The nanobody covers a helix, the strand that follows it and the adjoining loops on a SAM-dependent methyltransferase from Acidithiobacillus ferrivorans. Every structure and binding effect described here is computed, not measured.

Target sequence: MCKKLRLQPGERFIDIGAGWGGLLLWAAEHYGVHATGITLSQNQYTYVNQIIERKGLQSRVQMLLQDYRDIDESQPYDKVASVGMCEHVGRPNLPIYFAKIYRLLKPGGLVLNHGITAGGVG

Starting nanobody: QVQLVESGGGSVQAGGSLRLSCAASGQTSRIKSFGWFRQAPGKEREGVAALIRSDGSTYYADSVKGRFTVSLDNAKNTVYLQMNSLKPEDTALYYCAAMGVIEETPDDEVYELYWGQGTQVTVSA

Predicted starting complex, target first:
Amino acid sequence: MCKKLRLQPGERFIDIGAGWGGLLLWAAEHYGVHATGITLSQNQYTYVNQIIERKGLQSRVQMLLQDYRDIDESQPYDKVASVGMCEHVGRPNLPIYFAKIYRLLKPGGLVLNHGITAGGVG
Amino acid sequence: QVQLVESGGGSVQAGGSLRLSCAASGQTSRIKSFGWFRQAPGKEREGVAALIRSDGSTYYADSVKGRFTVSLDNAKNTVYLQMNSLKPEDTALYYCAAMGVIEETPDDEVYELYWGQGTQVTVSA
Repeated sequence: MCKKLRLQPGERFIDIGAGWGGLLLWAAEHYGVHATGITLSQNQYTYVNQIIERKGLQSRVQMLLQDYRDIDESQPYDKVASVGMCEHVGRPNLPIYFAKIYRLLKPGGLVLNHGITAGGVG
Repeated sequence: QVQLVESGGGSVQAGGSLRLSCAASGQTSRIKSFGWFRQAPGKEREGVAALIRSDGSTYYADSVKGRFTVSLDNAKNTVYLQMNSLKPEDTALYYCAAMGVIEETPDDEVYELYWGQGTQVTVSA
């Protein structure tokens, strides 16, 4: 996933639906990005923040308990990962979700959409 | 690469109409969706309309529903925004945007976001 996004050191990266933090932490540790993870799960939020503290990554990684609609758009991102979000938002909300991604992403930025079924963006 | 070029902007009095065009060139077969965005002075860039290429689905911001229509001419690789019943609040720099797939596997899709340079729309009272 990180290679497909062509992550470069110093880039701003957001993982929408960060899960248990696998991609989030790997991107920060091995690609030198400033990484933000979003989840609605209290358990994931608590778990991932414990790892961030244990690894001393607080200056480069944050994990937020936040709905995607509330993501701060004041500073755009270079890269976005969207993991499993098509299932969570439902088909009637997909245009709203993609409009949010458009506003979060710098021109020329990349989005990775990781889903269960082919053609998940739609 | 995909290039997007907007045209059709201009000045119009309130109640008037304009039709914006966005011509796509380059690797246009990669494009999965088009969007229109606008940015008024001192405001954030906002989504106005979107079109999903595969099924023709459209989306509109509440502020423009019933007044604006997005459409696609696949033969010309050109997306349009028909703007009717224009209001001074519609004054903005309008951008065309597209998401093009650059990598697709059964599990993953990678999209690149493309923007045009923008075309100015000014609506006077």

At the start, the binder's CDR3 makes backbone hydrogen bonds along the target from G108 to G115, while CDR1, CDR2 and the framework meet the target helix between P95 and R103.

The first candidate, A98S, Y111R and L113D in CDR3, ranks lower than the start. It has no reliable pose, so its contacts cannot be read. Binder L113 normally rests on target Y102 and L105, where a charge is plausibly costly, though any of the three swaps could be responsible.

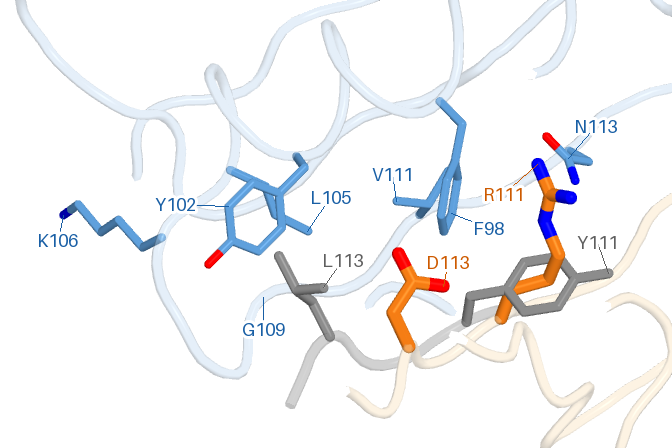
L113D and Y111R near target Y102, L105 and V111, with old side chains gray, new ones orange and target residues blue. Here and below, any dashes link polar atoms that lie close in one sampled model; a bond that most other predictions lack is treated as absent in the text.

D55V in CDR2, with Y111L and E112R in CDR3, ranks higher and becomes the running best. Binder L111 keeps the backbone bond to target V111, and binder R112 still lies against target G108 and L110, despite the like charge of target R6 nearby. Position 55 makes no lasting contact either way. The gain may come from new packing elsewhere, of binder K32, I52 and M99 on target G122, P95 and V111 respectively.

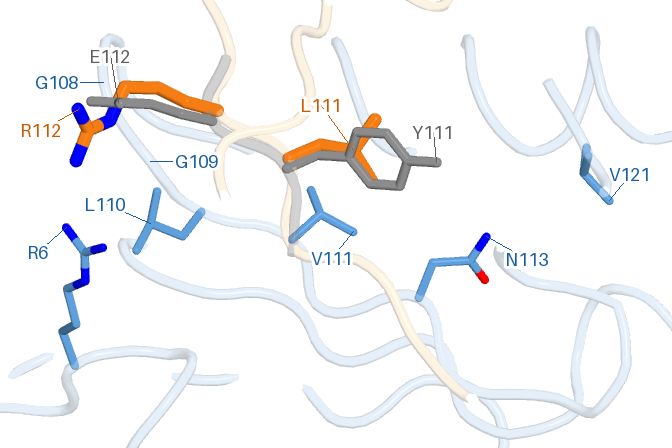
Y111L and E112R beside target R6, G108, L110 and V111.

Adding S54I in CDR2 and E109Q and R112K in CDR3 leaves the rank about level, so the running best stays. Binder Q109 keeps its backbone bond to target N113, but its side chain turns from N113 to target A118. Binder K112 packs as arginine does without approaching target R6, and position 54 still has no steady partner.

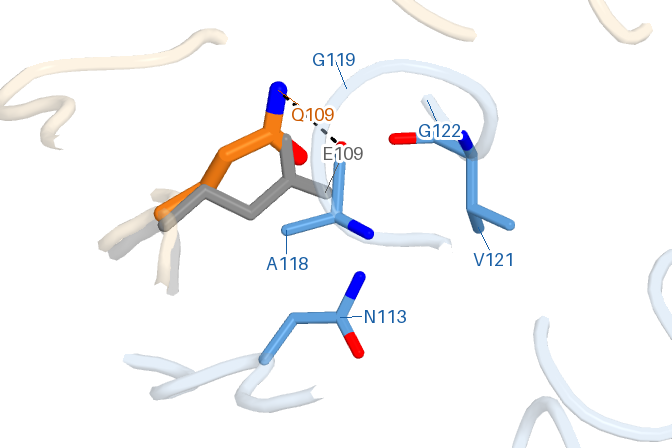
E109Q near target N113 and A118.

L113W alone makes the design less likely to bind, by the model. Leucine here fits against target Y102 and L105 while its backbone bonds to target G108 and G109. Tryptophan yields no dependable pose, which suggests that its large ring does not fit.

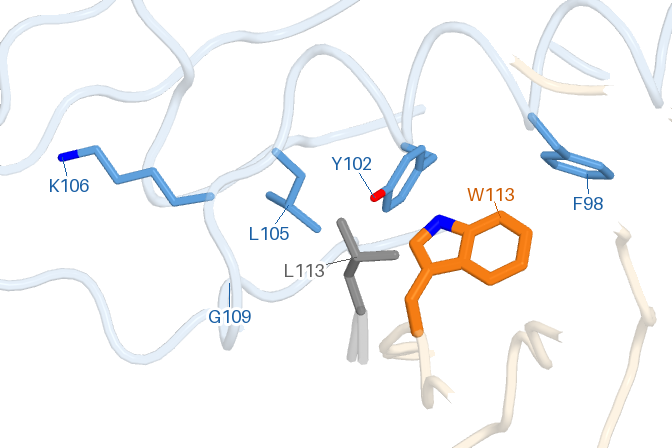
L113W near target Y102, L105 and G109.

With A50V in CDR2 and A98M and E103D in CDR3, the candidate ranks far higher and takes over as the running best. Where alanine has no steady contact, binder V50 reaches target P95, A99 and Y102, plausibly filling a hydrophobic gap against the helix. Binder I52 and M99 also gain packing on target F98, though binder D108 loses target L112. Binder M98 only grazes target Y102, as alanine does, and the shorter D103 draws back from target K4. Valine is the most visible explanation, but it is not tested alone.

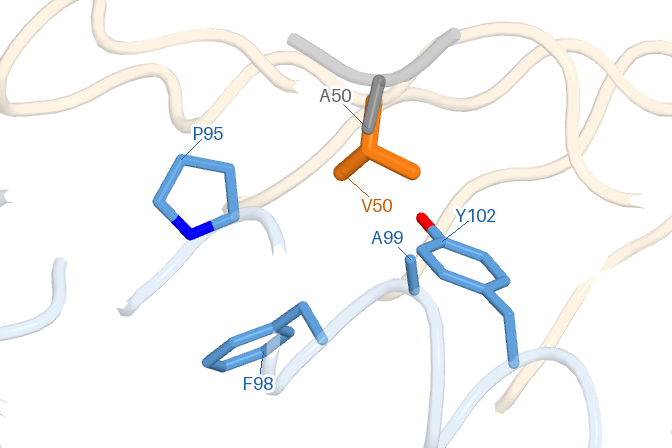
A50V facing target P95, F98, A99 and Y102.

V50F, with T105Q and E109D in CDR3, ranks lower. Binder F50 adds target F98, binder D109 moves its side-chain hydrogen bond from target N113 to H114, and position 105 loses a faint touch on target K4. The pose shifts, perhaps to accommodate the ring, costing binder S33 its backbone bond to target Y102 and binder I52 its packing on target P95.

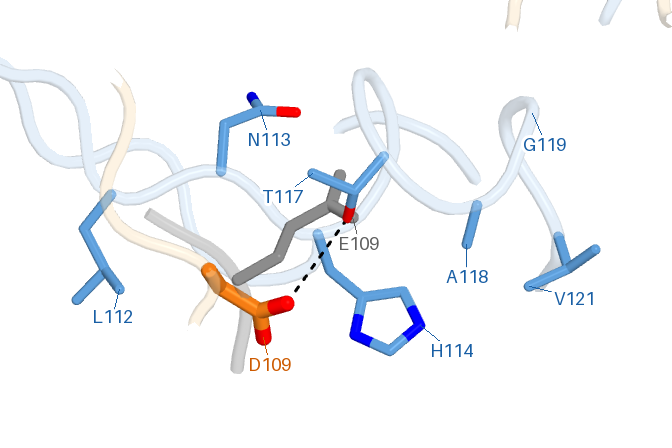
E109D beside target L112, N113 and H114.

Combining V50W with I102W and V110E in CDR3 makes binding far less likely, by the model, and no trustworthy pose emerges. In the running best, binder I102 and V110 both cover target L110. Extra bulk and a charge on that nonpolar patch, or a tryptophan against the helix, could each spoil the fit.

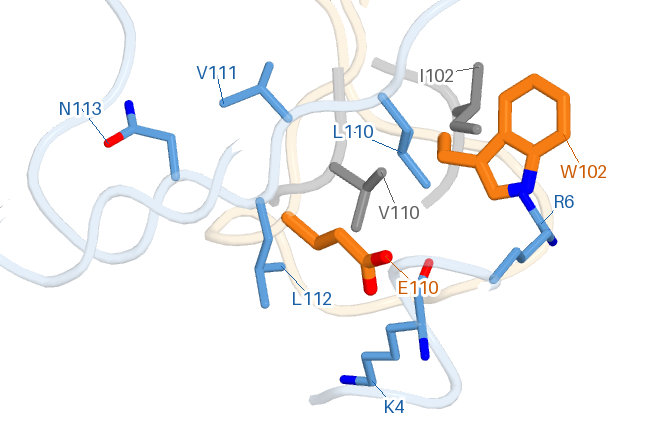
V110E and I102W near target K4, L110 and L112.

The CDR3 swaps D107T, E109Y and L113I rank about the same as the running best and are not kept. Binder T107 adds a backbone bond to target H114, and binder Y109 extends to target V121. Binder I113 still meets target Y102 and L105 but loses the backbone bonds to target G108 and G109, so gains and losses may cancel.

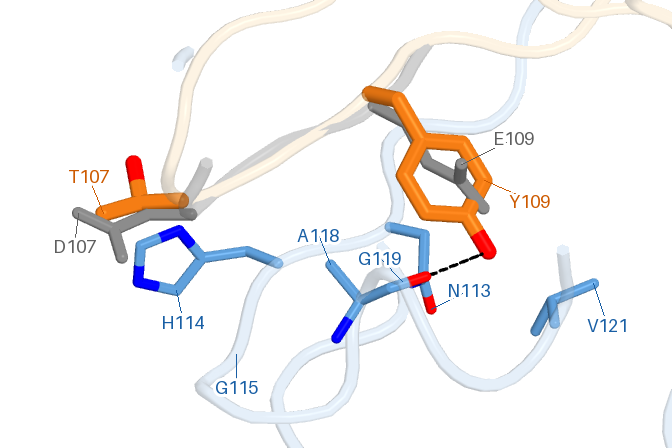
E109Y and D107T beside target N113, H114, G115 and V121.

I52T in CDR2, together with I102L and L111N, lowers the rank. Binder T52 no longer reaches target L94, and binder N111 keeps its backbone bond but gives up packing on target F98 and V111. Binder L102 still covers target L110, which points to the two polar swaps as the likelier cause.

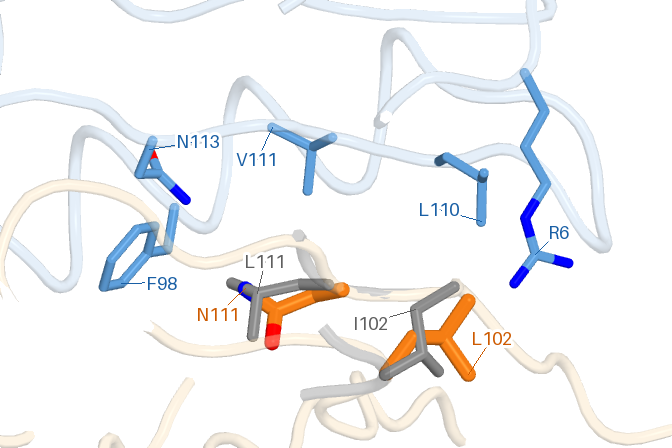
L111N and I102L near target F98, L110 and V111.

On its own, S54I makes little difference to the rank and is set aside. This CDR2 side chain trades target G122 for V121, and binder S33 picks up target F98, with no evident net benefit.

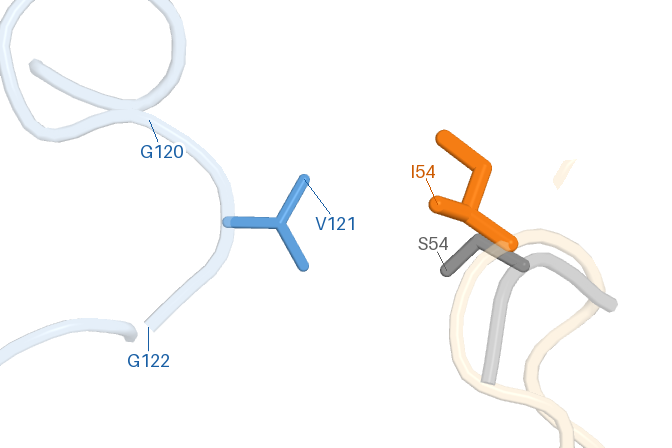
S54I beside target G120, V121 and G122.

A candidate carrying Y59S in CDR2 and M99F and L113F in CDR3 is less likely to bind, by the model. Both phenylalanines touch more of the target, but binder F99 loses a backbone bond to target Y102. The small S59 keeps target P95 while letting go of I96 and A99. The extra aromatic contact apparently fails to repay these losses on the helix.

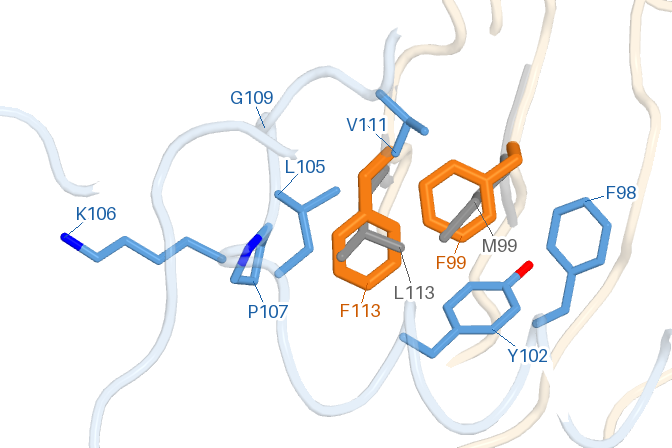
L113F and M99F near target F98, Y102, L105 and P107.

I102L by itself ranks level with the running best, which stays. Either isomer packs against target L110, supporting the inference that I52T or L111N causes the earlier drop.

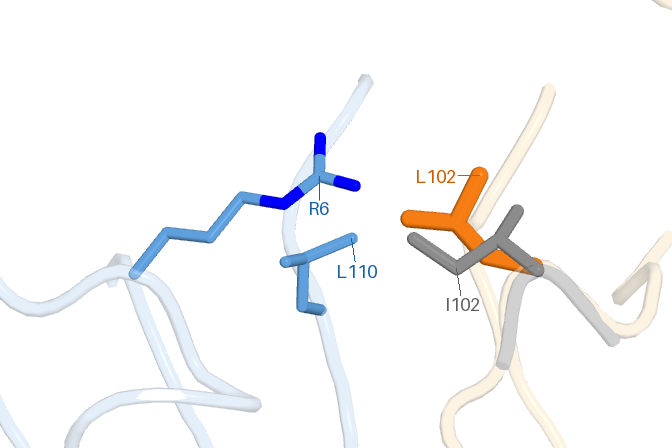
I102L near target R6 and L110.

The single CDR2 swap R53T ranks higher and is carried forward. Neither side chain holds a contact with the target, so the effect appears indirect. In CDR1, binder K32 moves from target G122 to F98, and binder S33 gains packing on target F98 and Y102. A shorter, uncharged residue at 53 may let that neighbouring loop settle onto the helix.

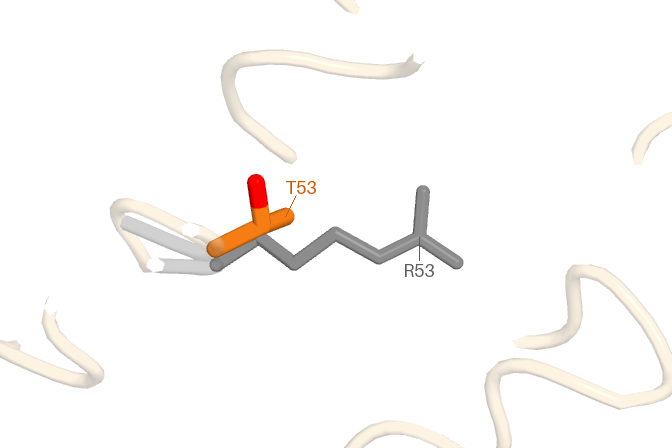
R53T, with no target residue close enough to draw.

V50A, joined by P106S and L113S in CDR3, ranks far lower. Binder A50 merely brushes target P95, and binder S106 gains only a glancing touch on target G115. Binder S113 keeps its backbone pairing and adds hydrogen bonds to the backbone of target K106 and G108, but no longer packs against target Y102 and L105. The polar contacts seem a poor exchange for hydrophobic packing at two sites.

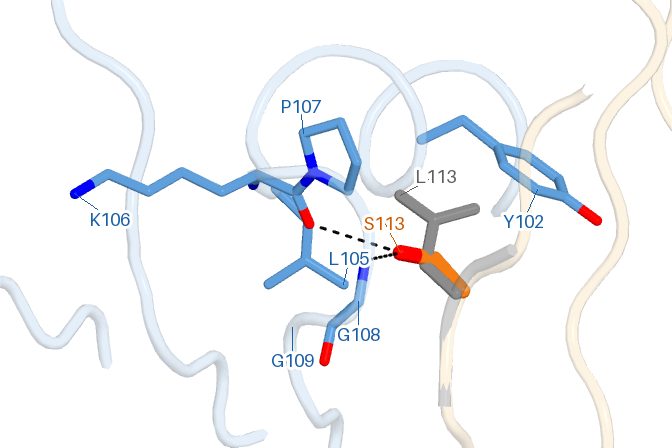
L113S beside target Y102, L105, K106 and G108.

With M98L, M99S and L111Y in CDR3, the design is far less likely to bind, by the model. Binder S99 offers a backbone bond to target Y102 in place of methionine's packing on target I101, Y102 and V111. Binder Y111 lies on target V111 and N113 instead of F98, while position 98 remains marginal. Lost cover on the helix is a plausible cause.

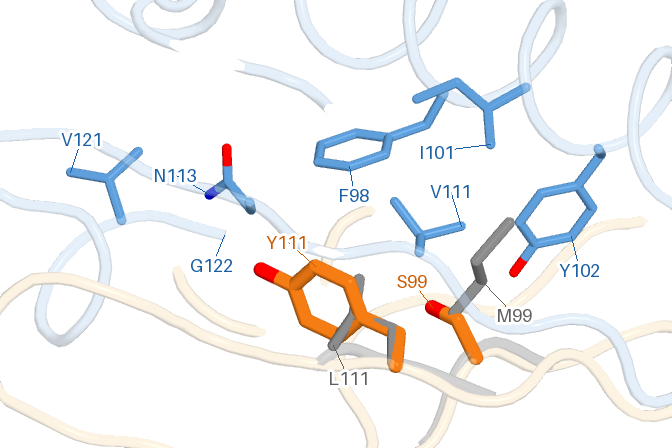
L111Y and M99S near target F98, I101, Y102 and V111.

V55S, M98A and L111V together rank far lower. Binder position 55 loses the contact it now has with target R91, and position 111 packs against target V111 instead of F98. Binder K32 and S33 also leave target F98, suggesting that this ring needs covering.

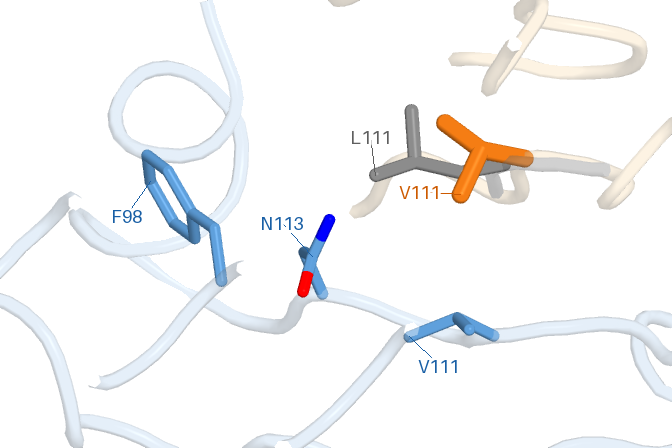
L111V near target F98, V111 and N113.

Restoring three starting residues with V50A, M98A and L111Y leaves the candidate ranked far lower. Binder position 50 loses its hold on the helix, and position 111 again leaves target F98. Binder position 98 only skims target Y102 with either side chain, so contacts do not explain any share it has in the drop.

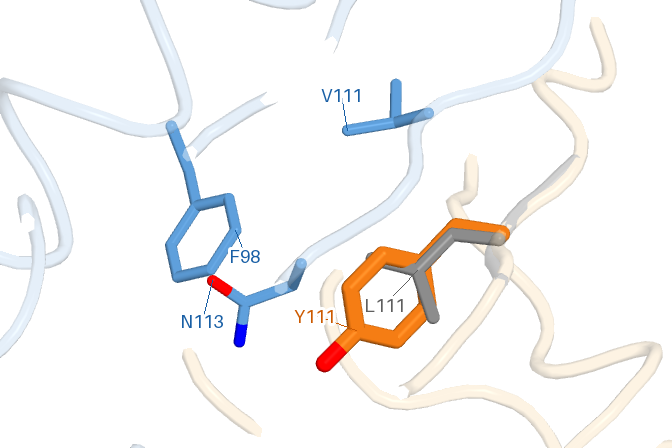
L111Y near target F98, V111 and N113.

The best design overall carries A50V, R53T, D55V, A98M, E103D, Y111L and E112R. It ranks far higher than the start, with a confidently predicted interface.

Final sequence: QVQLVESGGGSVQAGGSLRLSCAASGQTSRIKSFGWFRQAPGKEREGVAVLITSVGSTYYADSVKGRFTVSLDNAKNTVYLQMNSLKPEDTALYYCAMMGVIDETPDDEVLRLYWGQGTQVTVSA

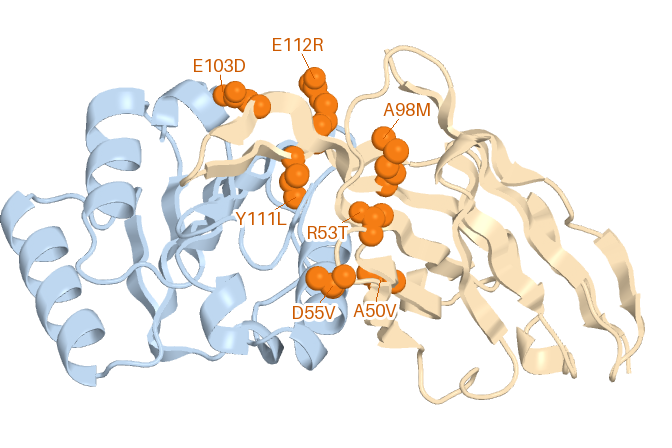
The final complex, with the target pale blue, the binder pale orange and side chains that differ from the start as orange spheres.

The predictions favor a binder that pairs its CDR3 backbone with the target strand and covers the helix face of target P95, F98, A99 and Y102 with hydrophobic side chains. On the binder, that means the medium-sized V50, I52, M99, L111 and L113, supported by S33, F37 and Y59. Along the strand, the preferred binder keeps V110, isoleucine or leucine at 102, and the salt bridge from D108 to target K4. Threonine is favored over arginine at binder position 53, while 54, 107, 109 and 112 tolerate some variety.

Lower-ranked candidates warn against alanine or aromatics at binder position 50, aromatic or polar residues at 113, small polar residues at 52, 59 or 99, and replacing leucine at 111. Most of these swaps come in groups, so they are less certain than the isolated gain from R53T and loss from L113W.